# Varying a nanobody against a bacterial DNA-binding protein

The target is a DNA-binding protein from Betaproteobacteria.

Target sequence: MPPSTMAALEKLGADLAVARLRRHESLKTWSQRLGVTVPTLLRLEAGDPGVGIGILATALWLIGRDAELSQLAAPEHDQGALDKDVRQAIALGKQRAQASAEARMNRRDKEGGEQ

Starting nanobody, numbered sequentially along the chain: QVQLVESGGGLVQAGGSLRLSCAASGRYVDLYAMGWYRQAPGKQRELVAAIGSDGSTAYGDFVKGRFTISRGNAKNTVYLQMNSLSVEDTAVYYCAAYAGLSIDDDDLTPESWSYWGQGTQVTVSS

Modelled complex:
């Protein structure tokens, strides 16, 4: 797993621990709300990538942040795909312009060879 | 990610004193409960002392007023002052931490702690 991804999960886990503490929830009470064991909650708060995504989603729901989860991979925010689509549209436009120029040149050559 | 580094262990004569230190580094360490466990050869780790980020404290039954846990002003270092040491106190002492405000709200079993130091040896000679 890339180092930057590991760091992101560790930060997310630590932030979830802060959110729990601000709500004055113990490991015991919070783990019961999540439906997990205390060791599993500790792994979540440490950013363990092996914790199930459903547990992460439920933790975000408990703190009122699950709506943001549905937006993480929104297609309108995907700059990599948008950049690729723009490059492909430019390439197709160049192909069409070159084909049109070649067609006009061929027609002109036939017409101009008569004079 | 939290890293814990113990110091202050060593050899001391019975009746003597030692002061252990544990420096914590990492994200949000001021919100972490910290504590000390010890493990003698052939025994399980047992709680020595713990301090919550709110200043609450707990001690193992065997401490009987001889040890005091305290926390530096910046909350990233905890100390264990150990007085009236006896041979039975010989063990490896481990620093531990988890995200917790009050020590009173959580079970203080080894499974409740997210991070552990590598340990420092305390040897009490008669």
């Amino acid at each position: 797993m890339p180092p930057s991804t590991m760091a992101a999960l560790e930060k997310l886990g630590a932030d979830l621990a802060v959110a729990r503490l601000r709500r004055h929830e113990s490991l015991k009470t919070w783990s019961q709300r999540l439906g997990v064991t205390v060791p599993t909650l500790l792994r979540l708060e440490a950013g363990d990538p092996g914790v199930g995504i459903g547990i992460l989603a439920t933790a975000l729901w408990l703190i009122g942040r699950d709506a943001e989860l549905s937006q993480l991979a929104a297609p309108e925010h995907d700059q990599g795909a948008l950049d690729k689509d723009v490059r492909q549209a430019i390439a197709l436009g160049k192909q069409r312009a070159q084909a049109s120029a070649e067609a006009r040149m061929n027609r002109r050559d036939k017409e101009g060879g008569e004079q | 990610q939290v890293q814990l580094v113990e110091s202050g262990g060593g050899l001391v004569q019975a009746g003597g004193s030692l002061r252990l230190s544990c420096a914590a580094s990492g994200r949000y360490v001021d919100l972490y409960a910290m504590g000390w466990y010890r493990q003698a050869p052939g025994k399980q780790r047992e709680l020595v002392a713990a301090i919550g980020s709110d200043g609450s404290t707990a001690y193992g039954d065997f401490v009987k007023g001889r040890f005091t846990i305290s926390r530096g002003n910046a909350k990233n270092t905890v100390y264990l002052q150990m007085n009236s040491l006896s041979v039975e106190d010989t063990a490896v002492y481990y620093c531990a931490a988890y995200a917790g405000l009050s020590i009173d709200d959580d079970d203080l079993t080894p499974e409740s702690w997210s991070y552990w130091g590598q340990g420092t040896q305390v040897t009490v000679s008669s």

All structures and outcomes here are computed rather than measured, and real binding may differ.

## Mutant 1

The binder's CDR1 changes arginine 27 to valine. The arginine rests against target Lys11 and Ala14. Per the model, this probably impairs recognition, so the starting design remains the incumbent. The mutant cannot be placed reliably, perhaps because valine is too short to reach the target helix.

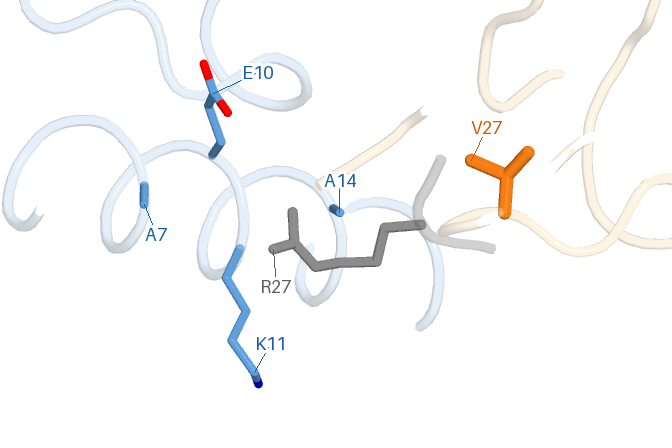
Arginine 27 (gray) to valine (orange), with target Ala7, Glu10, Lys11 and Ala14 in blue. Dashes in these pictures mark polar contacts in a single prediction; the discussion ignores those that don't recur across predictions.

## Mutant 2

CDR3 changes leucine 108 to isoleucine, at a position with no lasting target contact. This is predicted to help binding, and the mutant becomes the incumbent. Ile108 also lacks steady contact. Elsewhere, binder Gln1 meets target Lys11, and binder Asp106 loses its hydrogen bond to the target's Leu27 backbone. These contacts do not explain the gain.

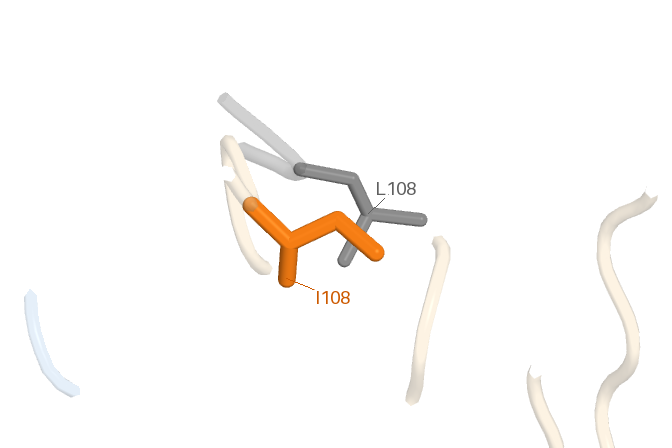
Leucine 108 to isoleucine, with no target residue near enough to draw.

## Mutant 3

The binder changes arginine 27 to threonine. In the incumbent, this arginine forms a salt bridge with target Asp15, close to the like-charged Lys11. Predicted binding drops sharply, and Arg27 stays. No dependable pose emerges, plausibly because threonine has neither arginine's reach nor its charge.

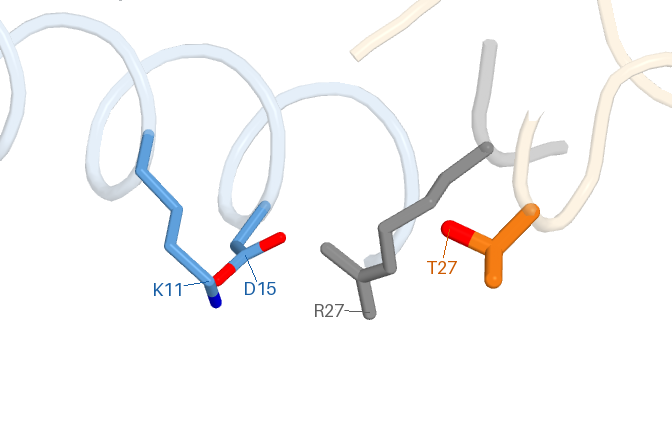
Arginine 27 to threonine, beside target Lys11 and Asp15.

## Mutant 4

This mutant pairs tyrosine 32 to valine in CDR1 with leucine 101 to isoleucine in CDR3. The tyrosine grazes target Ala14, while the leucine lies against Leu21 and His24. With both changes, the complex is expected to be far less stable, so neither is kept. Its pose is uncertain. Side chains that branch next to the backbone may fit these loops poorly, but either change could be responsible.

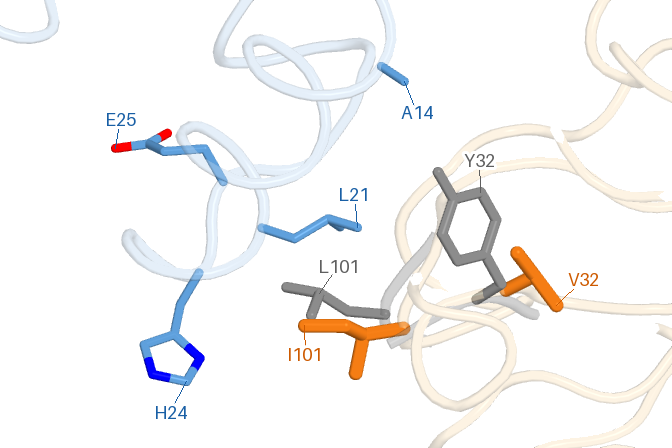
Leucine 101 to isoleucine and tyrosine 32 to valine, with target Ala14, Leu21, His24 and Glu25.

## Mutant 5

The binder takes leucine 31 to isoleucine, tyrosine 98 to asparagine and tyrosine 115 to isoleucine. The old residues touch target Leu21, Leu27 and, faintly, Ala14, respectively. Per the model, recognition probably suffers greatly, and the incumbent stands. No trustworthy placement results. Lost hydrophobic packing is a possible cause, though the changes cannot be separated here.

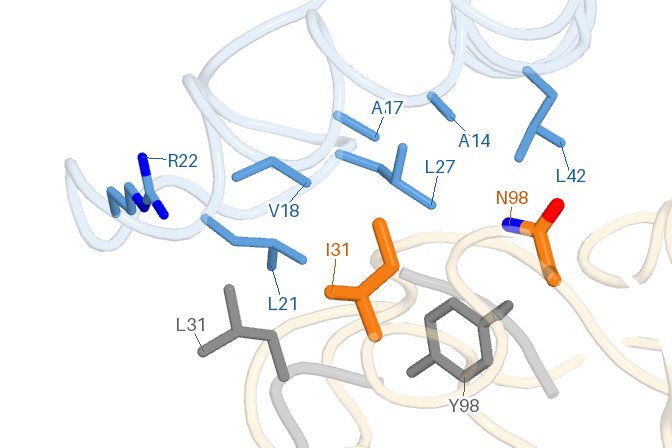
Leucine 31 to isoleucine and tyrosine 98 to asparagine, with target residues including Val18, Leu21, Leu27 and Leu42.

## Mutant 6

The binder changes leucine 101 to lysine, replacing a side chain that contacts target Leu21 and His24. This is predicted to neither help nor hurt binding appreciably, and the incumbent keeps leucine. Lysine hydrogen-bonds to target His24, which may offset the lost packing.

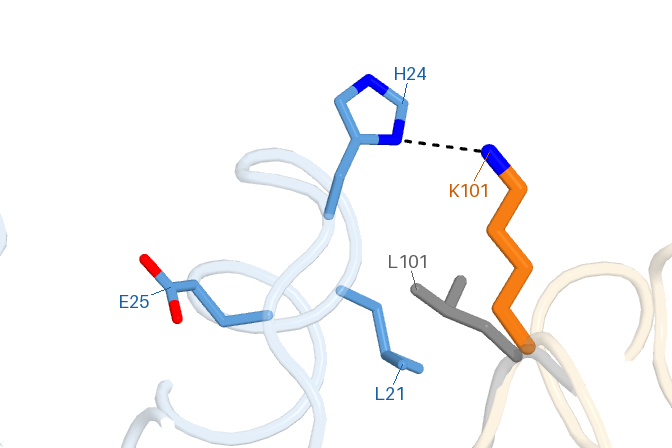
Leucine 101 to lysine, near target Leu21, His24 and Glu25.

## Mutant 7

Arginine 27 to histidine now accompanies leucine 101 to lysine. The arginine pairs with target Asp15, and the leucine touches Leu21 and His24. Computed binding decreases, and both changes are dropped. Binder Lys101 again bonds to target His24, but His27 holds no steady contact, and Gln1 leaves target Lys11. Since lysine alone is about neutral, the shorter, mostly uncharged histidine is the likelier cause.

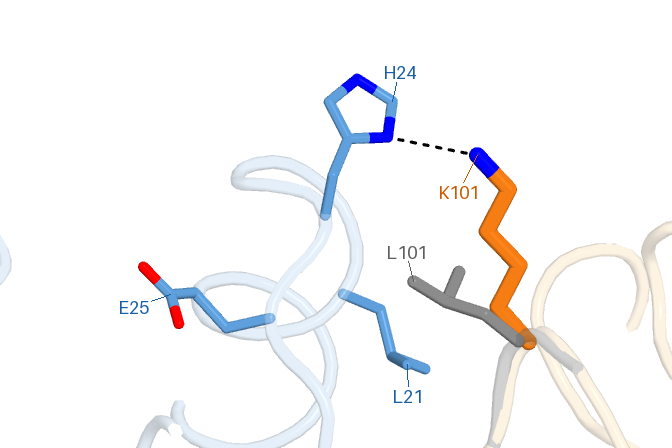
Leucine 101 to lysine in this mutant, with target Leu21, His24 and Glu25.

## Mutant 8

CDR3 receives alanine 99 to arginine and aspartate 105 to serine. The alanine touches target Leu21 and makes a backbone hydrogen bond to Arg20; the aspartate skims target Ser26. If the binder acquires both, the complex is predicted to be much less stable, and the incumbent stays. The pose is unresolved. A positive charge near target Arg20 may be unwelcome, although serine could contribute.

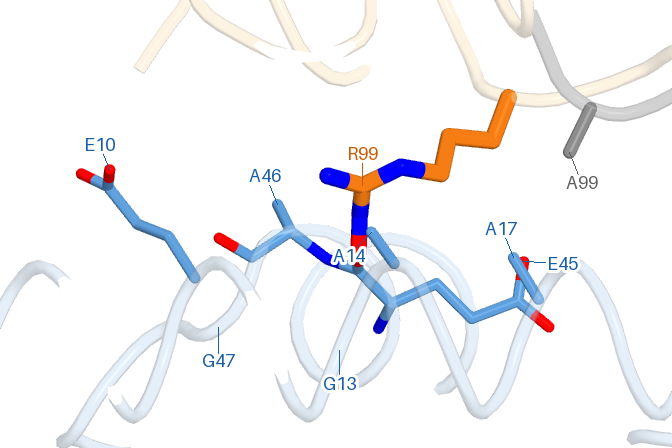
Alanine 99 to arginine, with target residues including Glu10, Ala14, Ala17 and Glu45.

## Mutant 9

The changes are arginine 27 to glutamine, tyrosine 28 to leucine and glycine 100 to methionine. The old residues meet target Asp15, Val18 and, marginally, Leu21, respectively. Per the model, recognition is probably severely impaired, so none carries forward. No clear pose forms. Disturbing neighboring CDR1 contacts may be costly, but no change is isolated.

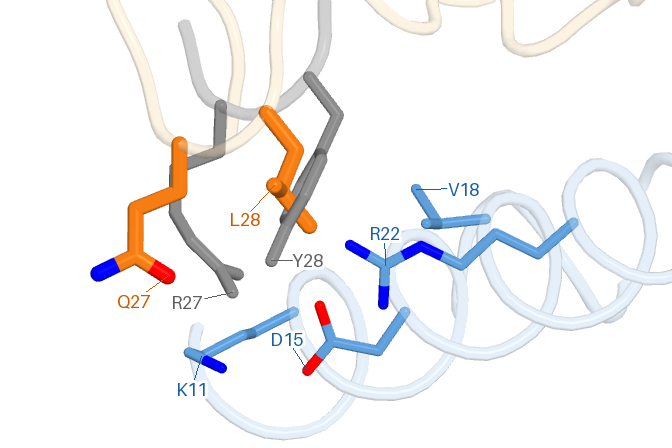
Tyrosine 28 to leucine and arginine 27 to glutamine, with target Lys11, Asp15, Val18 and Arg22.

## Mutant 10

CDR3 changes tyrosine 115 to leucine, where the ring only brushes target Ala14. This is computed to hurt binding, and tyrosine stays. Leucine makes no persistent contact, binder Gln1 leaves target Lys11, and binder Arg27 parts from target Asp15 and Lys11. The ring may help position other parts of the nanobody.

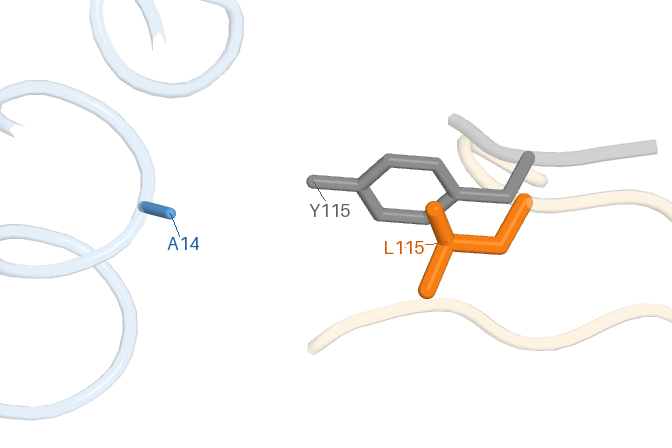
Tyrosine 115 to leucine, beside target Ala14.

## Mutant 11

CDR3 takes aspartate 106 to glutamate and serine 112 to alanine. The aspartate lightly touches target Ser26 and Leu27, and the serine just reaches Leu42. Predicted binding increases, making this the incumbent. Both new residues sit more firmly against those same partners, although binder Arg27 loses its salt bridge. Glutamate's extra length may help, and alanine may better suit a nonpolar neighbor.

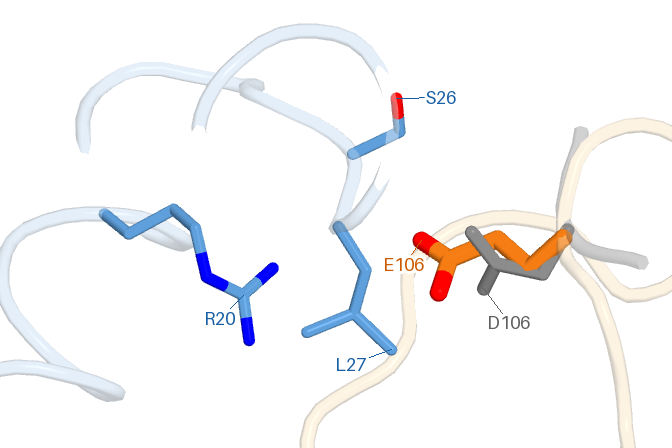
Aspartate 106 to glutamate, with target Arg20, Ser26 and Leu27.

## Mutant 12

The binder reverts isoleucine 108 to leucine, still at a site without steady target contact. With this reversal, the complex is expected to be less stable, so Ile108 remains. Leucine does not engage the target either. Binder Ala112 loses target Leu42, while Arg27 regains its salt bridge. Isoleucine is thus favored in two backgrounds, perhaps through its effect on CDR3 shape.

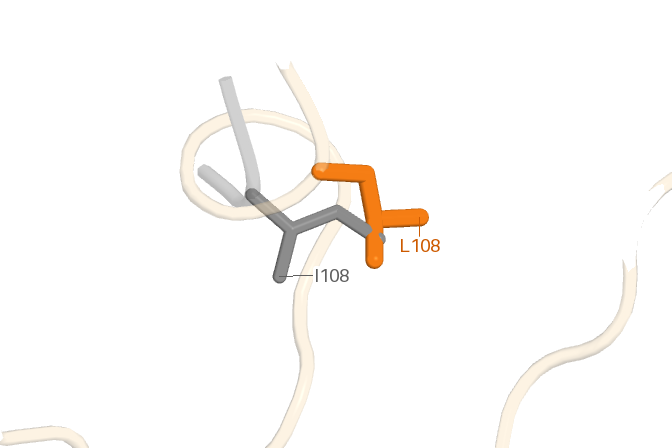
Isoleucine 108 to leucine, with no target residue close enough to show.

## Mutant 13

CDR3 changes alanine 99 to phenylalanine, glycine 100 to phenylalanine and serine 114 to glutamine. The alanine contacts target Arg20 and Leu21, the glycine grazes Leu21, and the serine has no regular partner. Per the model, recognition is probably greatly enhanced, and this mutant becomes the incumbent.

The pose shifts. Binder Phe99 keeps the backbone bond to target Arg20 and covers Ala14, Ala17, Val18 and Leu21, a nonpolar stripe along one helix. Binder Phe100 meets target Leu27, while Gln114 lies against target Leu42 and hydrogen-bonds to its backbone. In CDR1, Arg27 and Tyr28 both bond to target Asp15 again, although binder Leu31, Glu106 and Ala112 give up some packing. Burying nonpolar surface probably helps, but the credit belongs to the changes as a group.

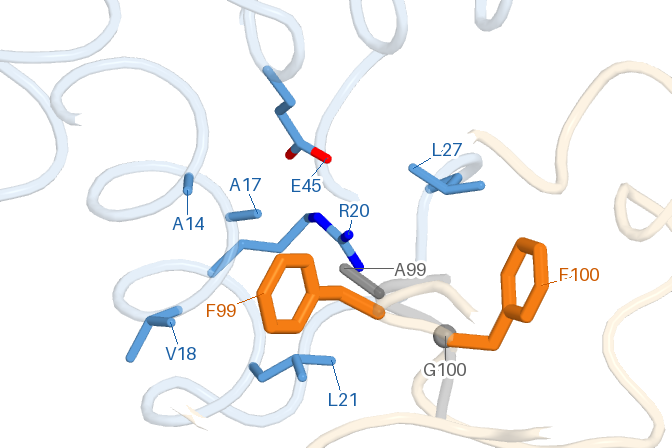
Alanine 99 and glycine 100 to phenylalanine, with target residues including Ala14, Ala17, Val18, Leu21 and Leu27.

## Mutant 14

The binder takes leucine 31 to methionine and phenylalanine 99 to methionine. The leucine touches target Val18, and the phenylalanine covers the nonpolar stripe. Modelled binding is about unchanged, so the incumbent stays. Met31 reaches target Val18 and Leu21, and Met99 keeps the ring's partners except Ala14, while binder Tyr28 loses its hydrogen bond. Flexible, hydrophobic methionine appears able to cover much the same surface.

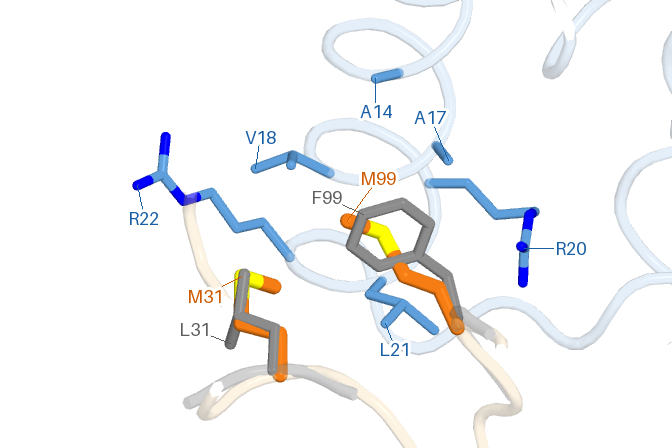
Phenylalanine 99 and leucine 31 to methionine, with target residues including Ala17, Val18, Arg20 and Leu21.

## Mutant 15

CDR3 receives tyrosine 98 to glutamate and phenylalanine 99 to isoleucine. The tyrosine now rests on target Leu42 and hydrogen-bonds to Glu45; the phenylalanine spans the stripe. Predicted binding falls steeply, and neither change is kept. Glu98 still touches target Leu42 but brings a negative charge near Glu45. Ile99 retains only the backbone bond, and binder Arg27 loses its salt bridge. Repulsion and lost packing may both contribute.

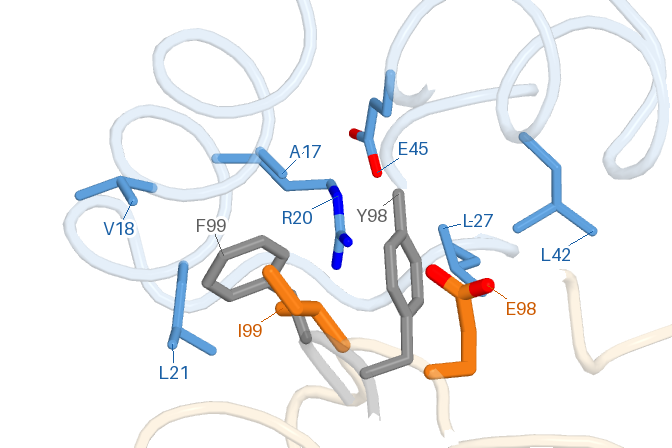
Phenylalanine 99 to isoleucine and tyrosine 98 to glutamate, with target residues including Arg20, Leu21, Leu42 and Glu45.

## Mutant 16

The binder reverts alanine 112 to serine, where contact with target Leu42 is slight. With serine restored, the complex is expected to be less stable, so alanine stays. Serine likewise only skims Leu42. Binder Glu106 gains contacts with target Ser26 and Leu27, but Arg27 loses its salt bridge and Asp107 leaves target Val38. This supports a benefit from alanine itself, possibly through how the loop sits.

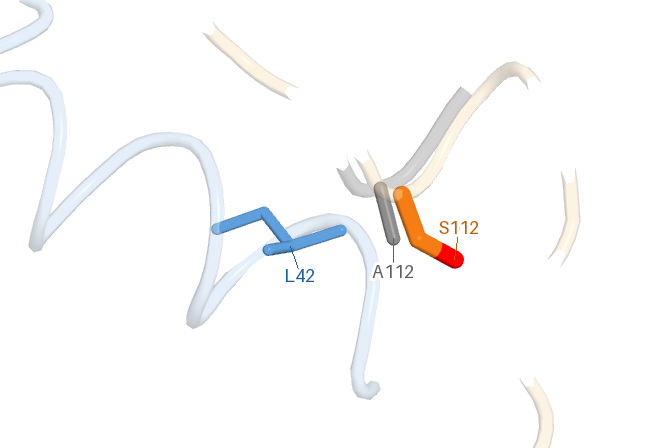
Alanine 112 to serine, beside target Leu42.

## Mutant 17

The binder changes phenylalanine 99 to alanine and glutamine 114 to alanine. The old side chains engage the target's nonpolar stripe and Leu42, respectively. Per the model, recognition is probably much impaired, and the incumbent holds. No reliable pose remains. Methyl groups presumably cannot replace these contacts, though the two losses are not separated.

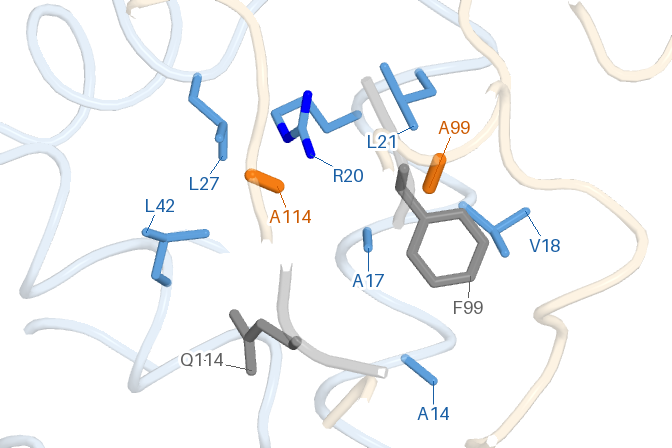
Phenylalanine 99 and glutamine 114 to alanine, with target residues including Ala14, Val18, Leu21 and Leu42.

## What the predictions favor

The best design is mutant 13, predicted to bind far better than the start. It carries Phe99, Phe100, Glu106, Ile108, Ala112 and Gln114.

Final sequence: QVQLVESGGGLVQAGGSLRLSCAASGRYVDLYAMGWYRQAPGKQRELVAAIGSDGSTAYGDFVKGRFTISRGNAKNTVYLQMNSLSVEDTAVYYCAAYFFLSIDDEDITPEAWQYWGQGTQVTVSS

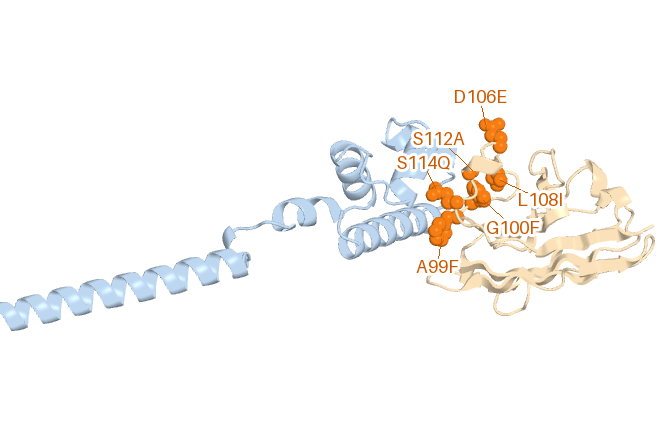
The final complex, with the target pale blue, the binder pale orange and side chains that differ from the start as orange spheres.

The predictions favor a hydrophobic center. Binder position 99 suits a large nonpolar side chain over the target helix from Ala14 to Leu21: phenylalanine, or methionine when paired with Met31. Binder Leu31, Phe100 and Leu101 extend that cover across target Val18, Leu27 and Leu21, although lysine is tolerated at 101 in an earlier background.

Polar contacts surround this center. Binder Arg27 and Tyr28 engage target Asp15, Tyr98 bonds to target Glu45, Glu106 pairs with target Lys28, and Gln114 bonds to the target's Leu42 backbone. Binder Ile108, Ala112 and Tyr115 are favored despite little direct contact.

The predictions argue against shorter, neutral replacements for binder Arg27. On the weaker evidence of combined changes, they also disfavor glutamate or asparagine at 98, and alanine, isoleucine or arginine at 99.